# Fitting a minibinder to an archaeal SCP2 domain

A surface that mixes oily and polar groups sets a binder two tasks: to cover the hydrophobic side chains closely, and to avoid burying their polar neighbours without partners. The site considered here, on an SCP2 domain-containing protein from a Candidatus Bathyarchaeota archaeon, is such a surface, with aliphatic and aromatic residues alongside arginine, serine and glutamine.

Target sequence: MTNDIHKFAQEIRAEAEKAIKIELSKMPFLELGLRIFMPLTINIVADQQAVSLTFLKDGNVQLDEHVSANPDIVIQADFETLKSLYHTRDRNHFAQAEKDGKIKITSHSWKGQQGETRIRELFSS

Starting minibinder, 67 residues: SEEVRRIDREIRRLIRRLRREFPSPEADDIAAIFEEVFEQTPDNAEIRRILLRLLEDALEYFERRAR

Backbone model:
Amino acid sequence: MTNDIHKFAQEIRAEAEKAIKIELSKMPFLELGLRIFMPLTINIVADQQAVSLTFLKDGNVQLDEHVSANPDIVIQADFETLKSLYHTRDRNHFAQAEKDGKIKITSHSWKGQQGETRIRELFSS
Amino acid sequence: SEEVRRIDREIRRLIRRLRREFPSPEADDIAAIFEEVFEQTPDNAEIRRILLRLLEDALEYFERRAR
């Protein structure tokens, strides 16, 4: 057992909070999006480890060391794949990984479907 | 304006449709959020078009789920 996924997820949490707060200062319409789409909960499942991230209406991101029972999105990949995709952020690399079944992203709500599209835009579109 | 009034009528119609045709905790929550945001949004056509498009997308999602 390692805390590697927790450390990785904490980096994601911190980067996401920073990005959201920067975008809020530039795009007033983002506030409308937060009101409609948040809270948004993502389960990240890697090998034998799992965490959840909850994006809140105030732009904060909460990290929990367990999965949520009712996530909006589930991301499933082995940990090395997850790290590689996050650090490279190359749309071709992501598209190939998804095509190869190395990463699976599923939505479980209308909010999740909207968030899934955004995740794919960051890494593959 | 006339455009804004038309969009407002359609938004209200779709919120009612969402509640009536797809009764569920998720749809009820979505309907309530759209209703709250709609009531708090001033007379801005661009914002109202965005709300309408999002609401249409939400209805389409529930229609697919119901199949």

All structures and binding outcomes described here are computed rather than measured.

The binder meets the target with its second and third helices. Binder I33, F34, V37, I47, L51 and L54 cover a hydrophobic patch made of target F29, L32, I36 and F37, while binder E26, I30, F34, D57, A58 and Y61 gather around target W110. Each design is made from the running best, initially this starting sequence, and compared with it. Swaps always refer to the binder.

## 1. E26N+E36V+L51F

Swapped into the running best, E26N+E36V+L51F severely impairs predicted binding. Binder E26 normally rests against target S109 and hydrogen-bonds to the backbone of W110, binder E36 grazes target R35, and binder L51 packs against target L32. Asparagine may be too short, or phenylalanine too bulky, but the variant has no reliable pose in which to check either idea.

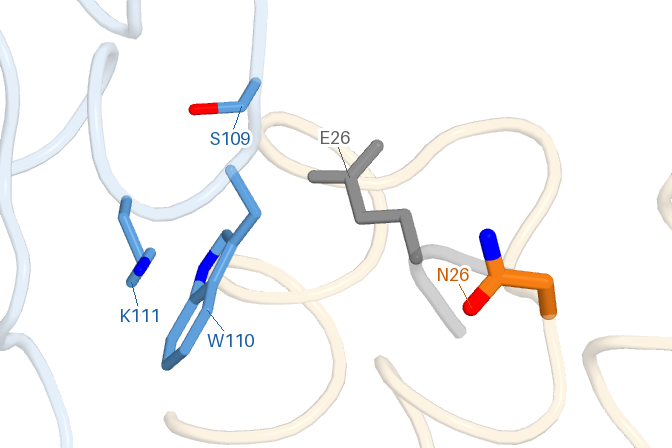
E26N laid onto the earlier pose near target S109, W110 and K111, with the old side chain gray, the new one orange and target residues blue. In every panel, a dashed line is a polar contact in that particular model; the text goes by what most predictions agree on, which may be fewer bonds.

## 2. P25A+E26D

With P25A+E26D, predicted binding goes down. Neither proline nor alanine at binder position 25 holds a target contact, whereas aspartate at 26 loses both of glutamate's, with target S109 and W110. A carboxylate one methylene shorter plausibly cannot reach the backbone, although removing the proline could also affect the start of helix 2.

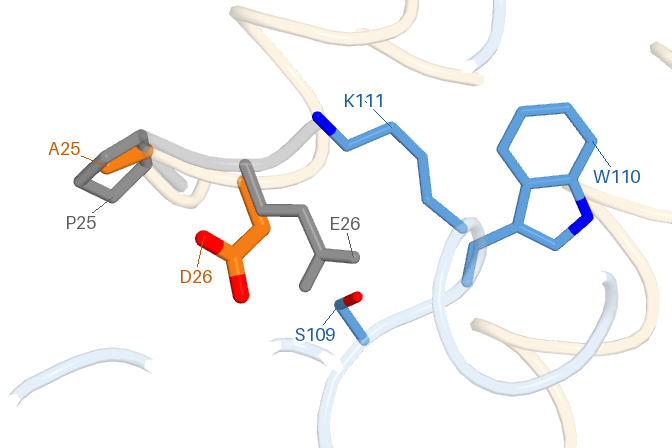
P25A+E26D, with target S109, W110 and K111.

## 3. E56R

Where E56R is made, the binder's predicted affinity is preserved. This helix 3 position has no steady target contact with either side chain, which probably explains why it accepts a charge reversal. The swap is not carried forward.

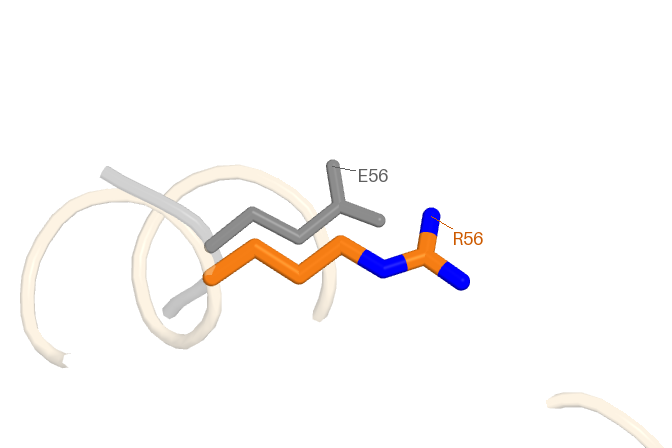
E56R, with no target residue close enough to be drawn.

## 4. E26L+I33F

The E26L+I33F pair sharply weakens modelled binding, and no dependable complex emerges. Leucine cannot offer the side-chain hydrogen bond that binder E26 makes to the target W110 backbone. Phenylalanine, meanwhile, puts a large ring where binder I33 lies against target I36. Either could be responsible.

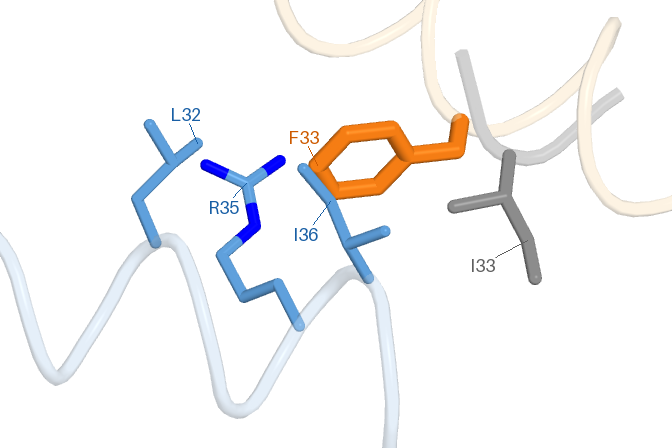
I33F laid onto the earlier pose, beside target L32, R35 and I36.

## 5. E26S+V37F

For E26S+V37F, predicted binding falls steeply. Binder V37 sits against target L32 and R35, in a space that may not admit an aromatic ring, and serine at binder position 26 has much less reach than glutamate. With the pose now uncertain, crowding and a lost hydrogen bond cannot be told apart.

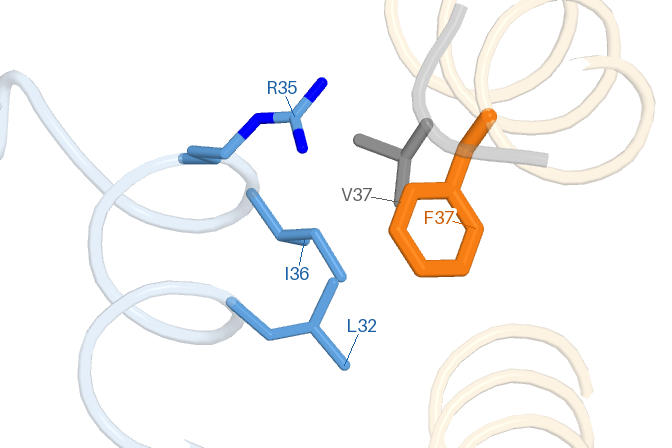
V37F laid onto the earlier pose, beside target L32, R35 and I36.

## 6. E26Y+E46N

With E26Y+E46N, the computed affinity slips. Binder Y26 still packs against target S109 and hydrogen-bonds to the W110 backbone, and it adds a bond to target K111. At binder position 46, asparagine loses only a glancing touch on target F29. These contacts do not explain the decline. Both swaps remove a negative charge, which may matter, but neither is tested alone.

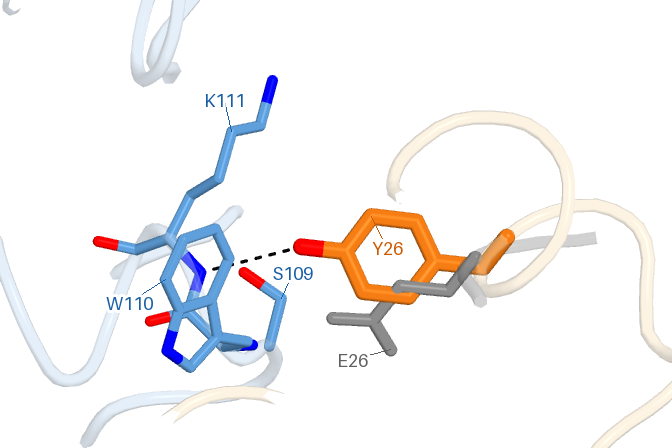
E26Y, with target S109, W110 and K111.

## 7. F34Y

Introduced alone, F34Y greatly impairs predicted binding and leaves no trustworthy pose. Binder F34 lies against both target I36 and W110, and tyrosine differs from it by just a hydroxyl group. The likely inference is that this hydrophobic space has neither room nor a hydrogen-bonding partner for the added oxygen.

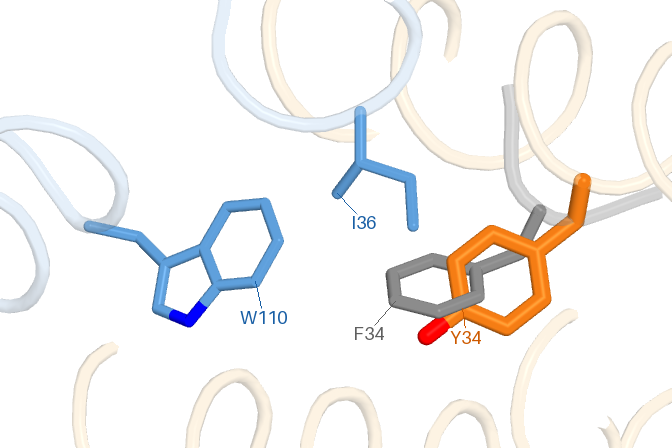
F34Y, with target I36 and W110.

## 8. S24I

With S24I, predicted binding stays put. Binder position 24 lies in a loop, and neither residue there makes a lasting target contact. Added hydrophobic surface seems to bring nothing when it has no partner to cover, and serine is retained.

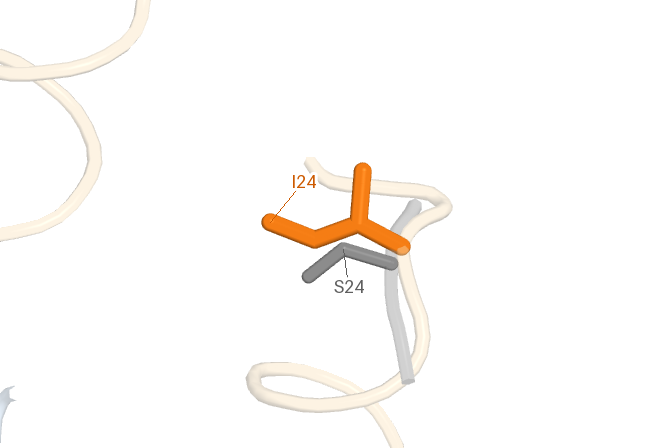
S24I, with no target residue near enough to be drawn.

## 9. L51A

Where L51A is made, the expected affinity drops. Binder L51 packs against target L32, while alanine no longer keeps any target contact. Because this swap stands alone, the loss belongs to this position, and it probably reflects a gap opened over the hydrophobic patch. The running best is still the starting sequence.

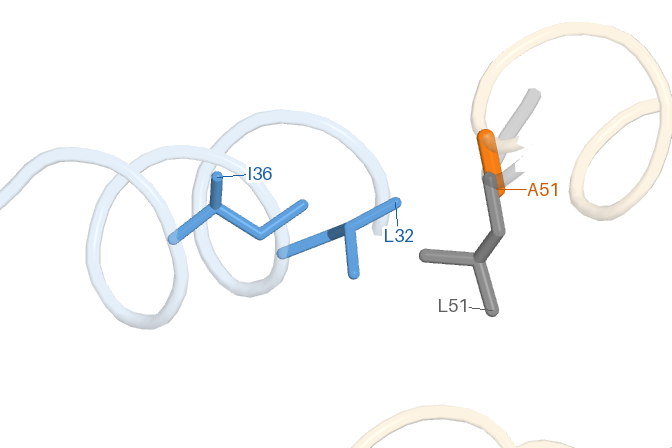
L51A, with target L32 and I36.

## 10. D57S+A58W+R64N

Swapped in together, D57S+A58W+R64N badly damages modelled binding. In the running best, binder D57 hydrogen-bonds to target W110 and Q114, binder A58 packs against target W110, and binder R64 hydrogen-bonds to target Q113. Tryptophan in the space of a methyl group is a natural suspect, but the variant cannot be placed with confidence and three things change at once.

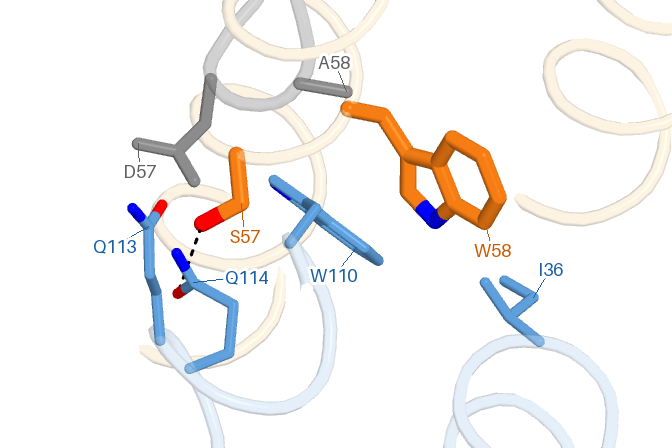
A58W and D57S, with target I36, W110, Q113 and Q114.

## 11. I30V+F34L+D57S

With I30V+F34L+D57S, predicted binding goes up, and this design becomes the running best. All three side chains shrink around target W110. Binder V30 still packs against it, L34 gives it up but keeps target I36, and S57 retains the hydrogen bonds to target W110 and Q114. Elsewhere, binder I47 gains a contact with target L32.

Smaller residues may let the helices settle more closely, and serine preserves the hydrogen bonds without placing a charge beside the indole. No single swap can take the credit. The tolerance of D57S here does suggest that A58W or R64N drove the loss in design 10.

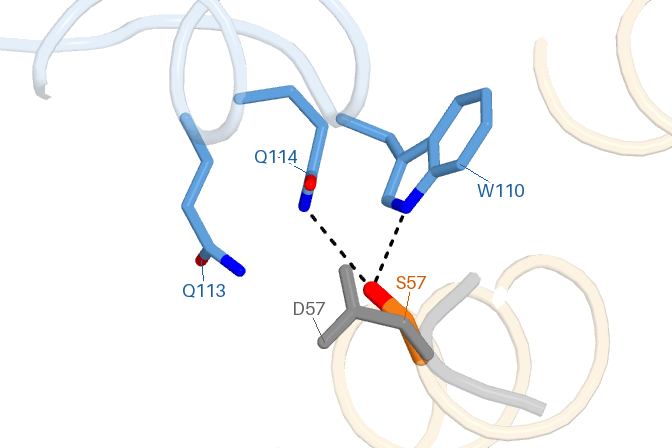
D57S, with target W110, Q113 and Q114.

## 12. E36F+I47L+A58M

Where E36F+I47L+A58M is made, predicted affinity collapses, and the pose becomes unreliable. Binder E36 only brushes target R35, but binder I47 packs against target F29 and L32, where leucine's different branching could alter the fit. Methionine again enlarges binder position 58 against target W110. That echoes design 10 without isolating a cause.

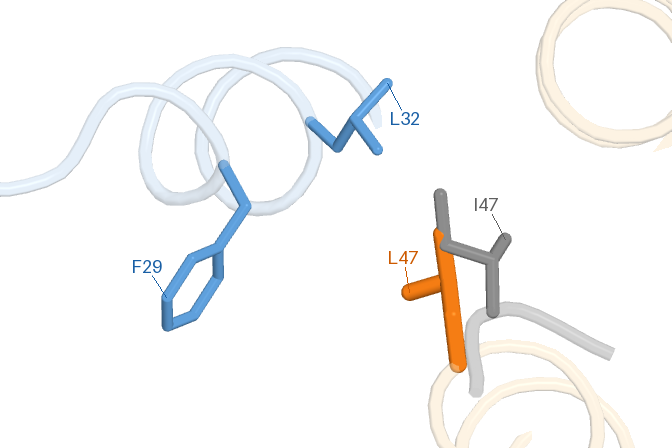
I47L, with target F29 and L32.

## 13. E26Y+L34M+Y61G

The E26Y+L34M+Y61G combination strongly impairs computed binding, with no convincing complex. Glycine removes the whole ring that binder Y61 lays against target S109 and W110, and it also tends to destabilize helices. The accompanying swaps alter binder E26's link to the target W110 backbone and binder L34's packing on target I36, so the damage may be shared.

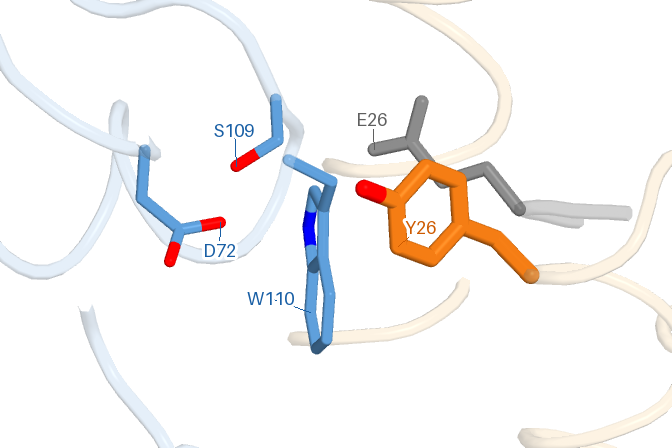
E26Y laid onto the earlier pose, with target D72, S109 and W110.

## 14. I33D

With I33D, predicted binding rises, and the swap is carried into a new running best. By this stage binder I33 only skims target R35 and I36. Aspartate instead forms a salt bridge with K57, a loop residue of the target. The gain comes even though binder R64 loses its hydrogen bond to target Q113. A loosely packed hydrophobic residue at the edge of the patch appears to be worth less than a well-placed charge pair.

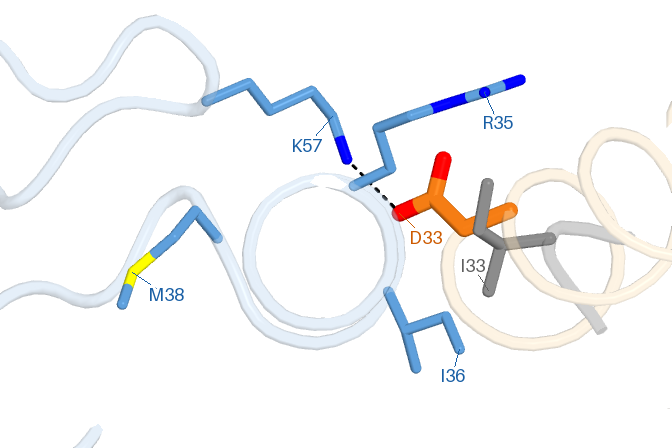
I33D, with target R35, I36, M38 and K57.

## 15. L54N

Where L54N is made, the modelled affinity holds roughly steady. Binder L54 touches target I36, F37 and W110, whereas asparagine keeps only W110, and binder V37 also loses its contact with target I36. In exchange, binder E46 and I50 pack against target F29, and I50 reaches target L32. This redistribution may offset the lost packing. Leucine stays in the running best.

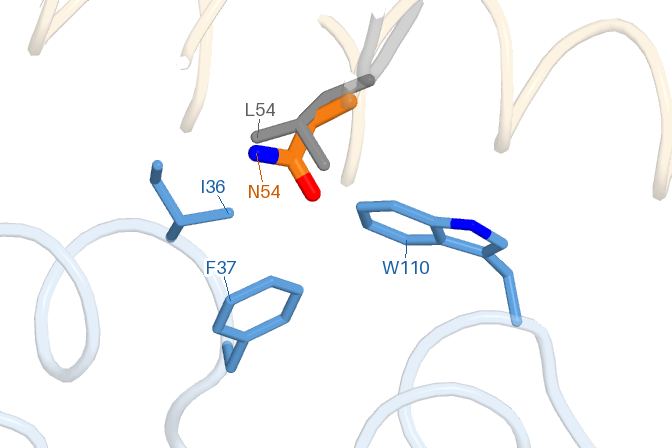
L54N, with target I36, F37 and W110.

## 16. I47V+Y61R

Swapped into the running best, I47V+Y61R cuts predicted binding drastically. Valine shortens the binder residue that covers target F29 and L32, while arginine replaces the ring against target S109 and W110 with a flexible, charged chain. Both ends of the interface may suffer, though there is no credible pose to show it.

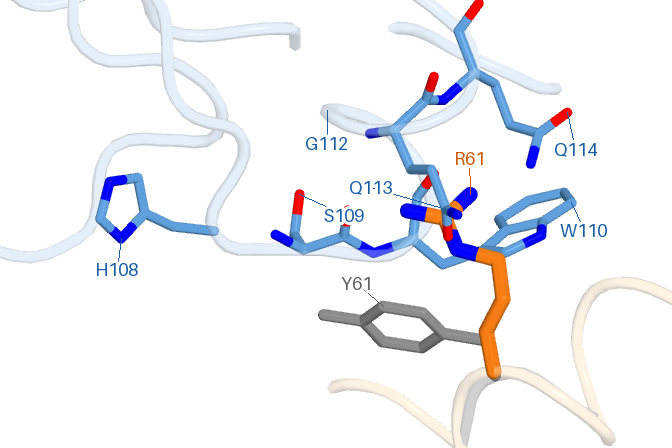
Y61R laid onto the earlier pose, with target H108, S109, W110, G112, Q113 and Q114.

## 17. L34Y+A58T

For L34Y+A58T, expected binding goes down heavily, and the binder's placement is uncertain. Tyrosine replaces the leucine against target I36, and threonine adds a branched, polar group against target W110. Tyrosine at binder position 34 is enough to cause a large loss in design 7, so this result says little about threonine itself.

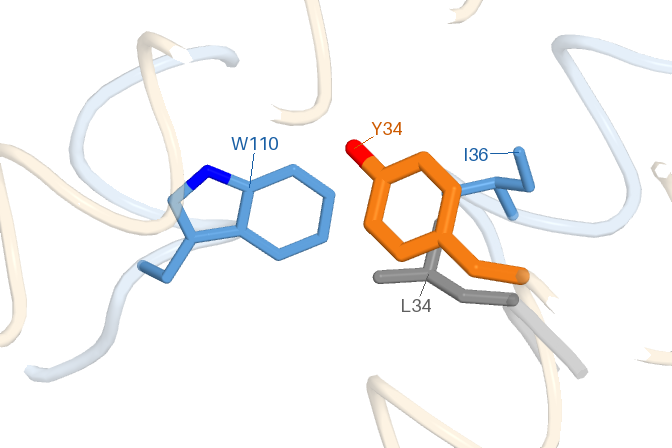
L34Y, with target I36 and W110.

## 18. E36D+Q40D

Where E36D+Q40D is made, predicted affinity climbs, and the design becomes the running best. Both swaps concern target R35. Binder E36 has no steady contact at this point, but D36 makes a backbone hydrogen bond with the arginine. Binder Q40's hydrogen bond gives way to packing and a salt bridge from D40. The new charge pair is a plausible source of the gain, although the two swaps are not separated.

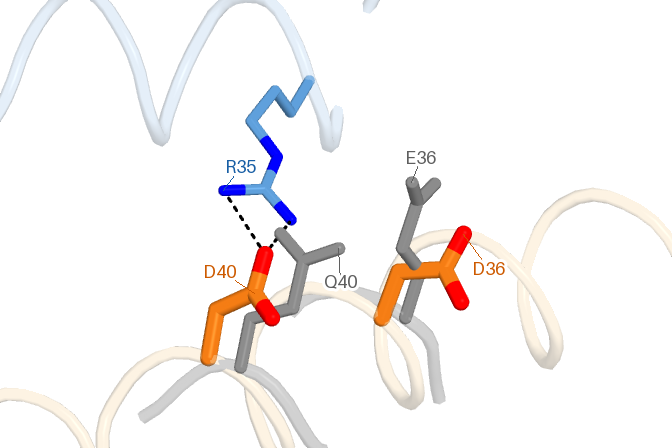
Q40D and E36D, with target R35.

## The resulting binder and what the site favors

The best design overall is design 18, which carries I30V+I33D+F34L+E36D+Q40D+D57S. Its interface is confidently modelled, and its predicted binding is far better than that of the start.

Final sequence: SEEVRRIDREIRRLIRRLRREFPSPEADDVAADLEDVFEDTPDNAEIRRILLRLLESALEYFERRAR

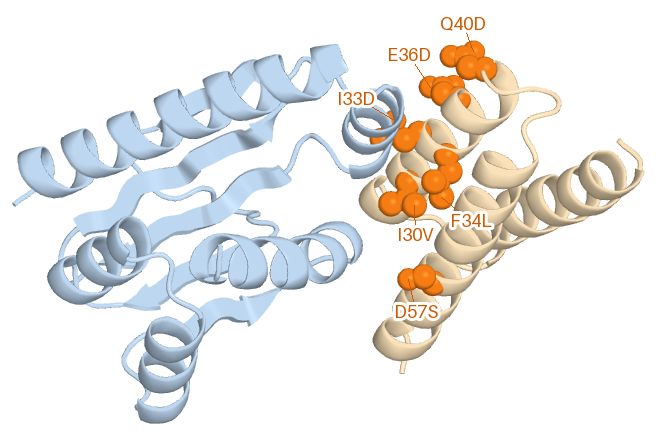
The final complex, with the target pale blue, the binder pale orange and side chains that differ from the start as orange spheres.

The predictions favor aliphatic cover for the target's hydrophobic patch, supplied by binder L34, V37, I47, I50 and L54. Leucine is also preferred to alanine at binder position 51, whereas 54 tolerates asparagine. Tyrosine at 34 is the clearest thing to avoid.

Around target W110, they favor compact residues at binder positions 30 and 58, a small hydrogen-bonding serine at 57 and a tyrosine ring at 61, with E26 reaching the target backbone. Every design that alters binder 26, 47, 58 or 61 is predicted to bind less well, but always in combination with other swaps, so keeping these residues is prudent rather than proven necessary.

Beside the patch, the predictions favor short acidic side chains: binder D33 for target K57, and binder D36 and D40 for target R35. Swaps away from the interface, at binder 24 and 56, make little computed difference. Overall, the models favor modestly sized hydrophobic residues bordered by carboxylates that meet the target's positive charges, and they give no support to adding bulk where the two proteins already pack closely.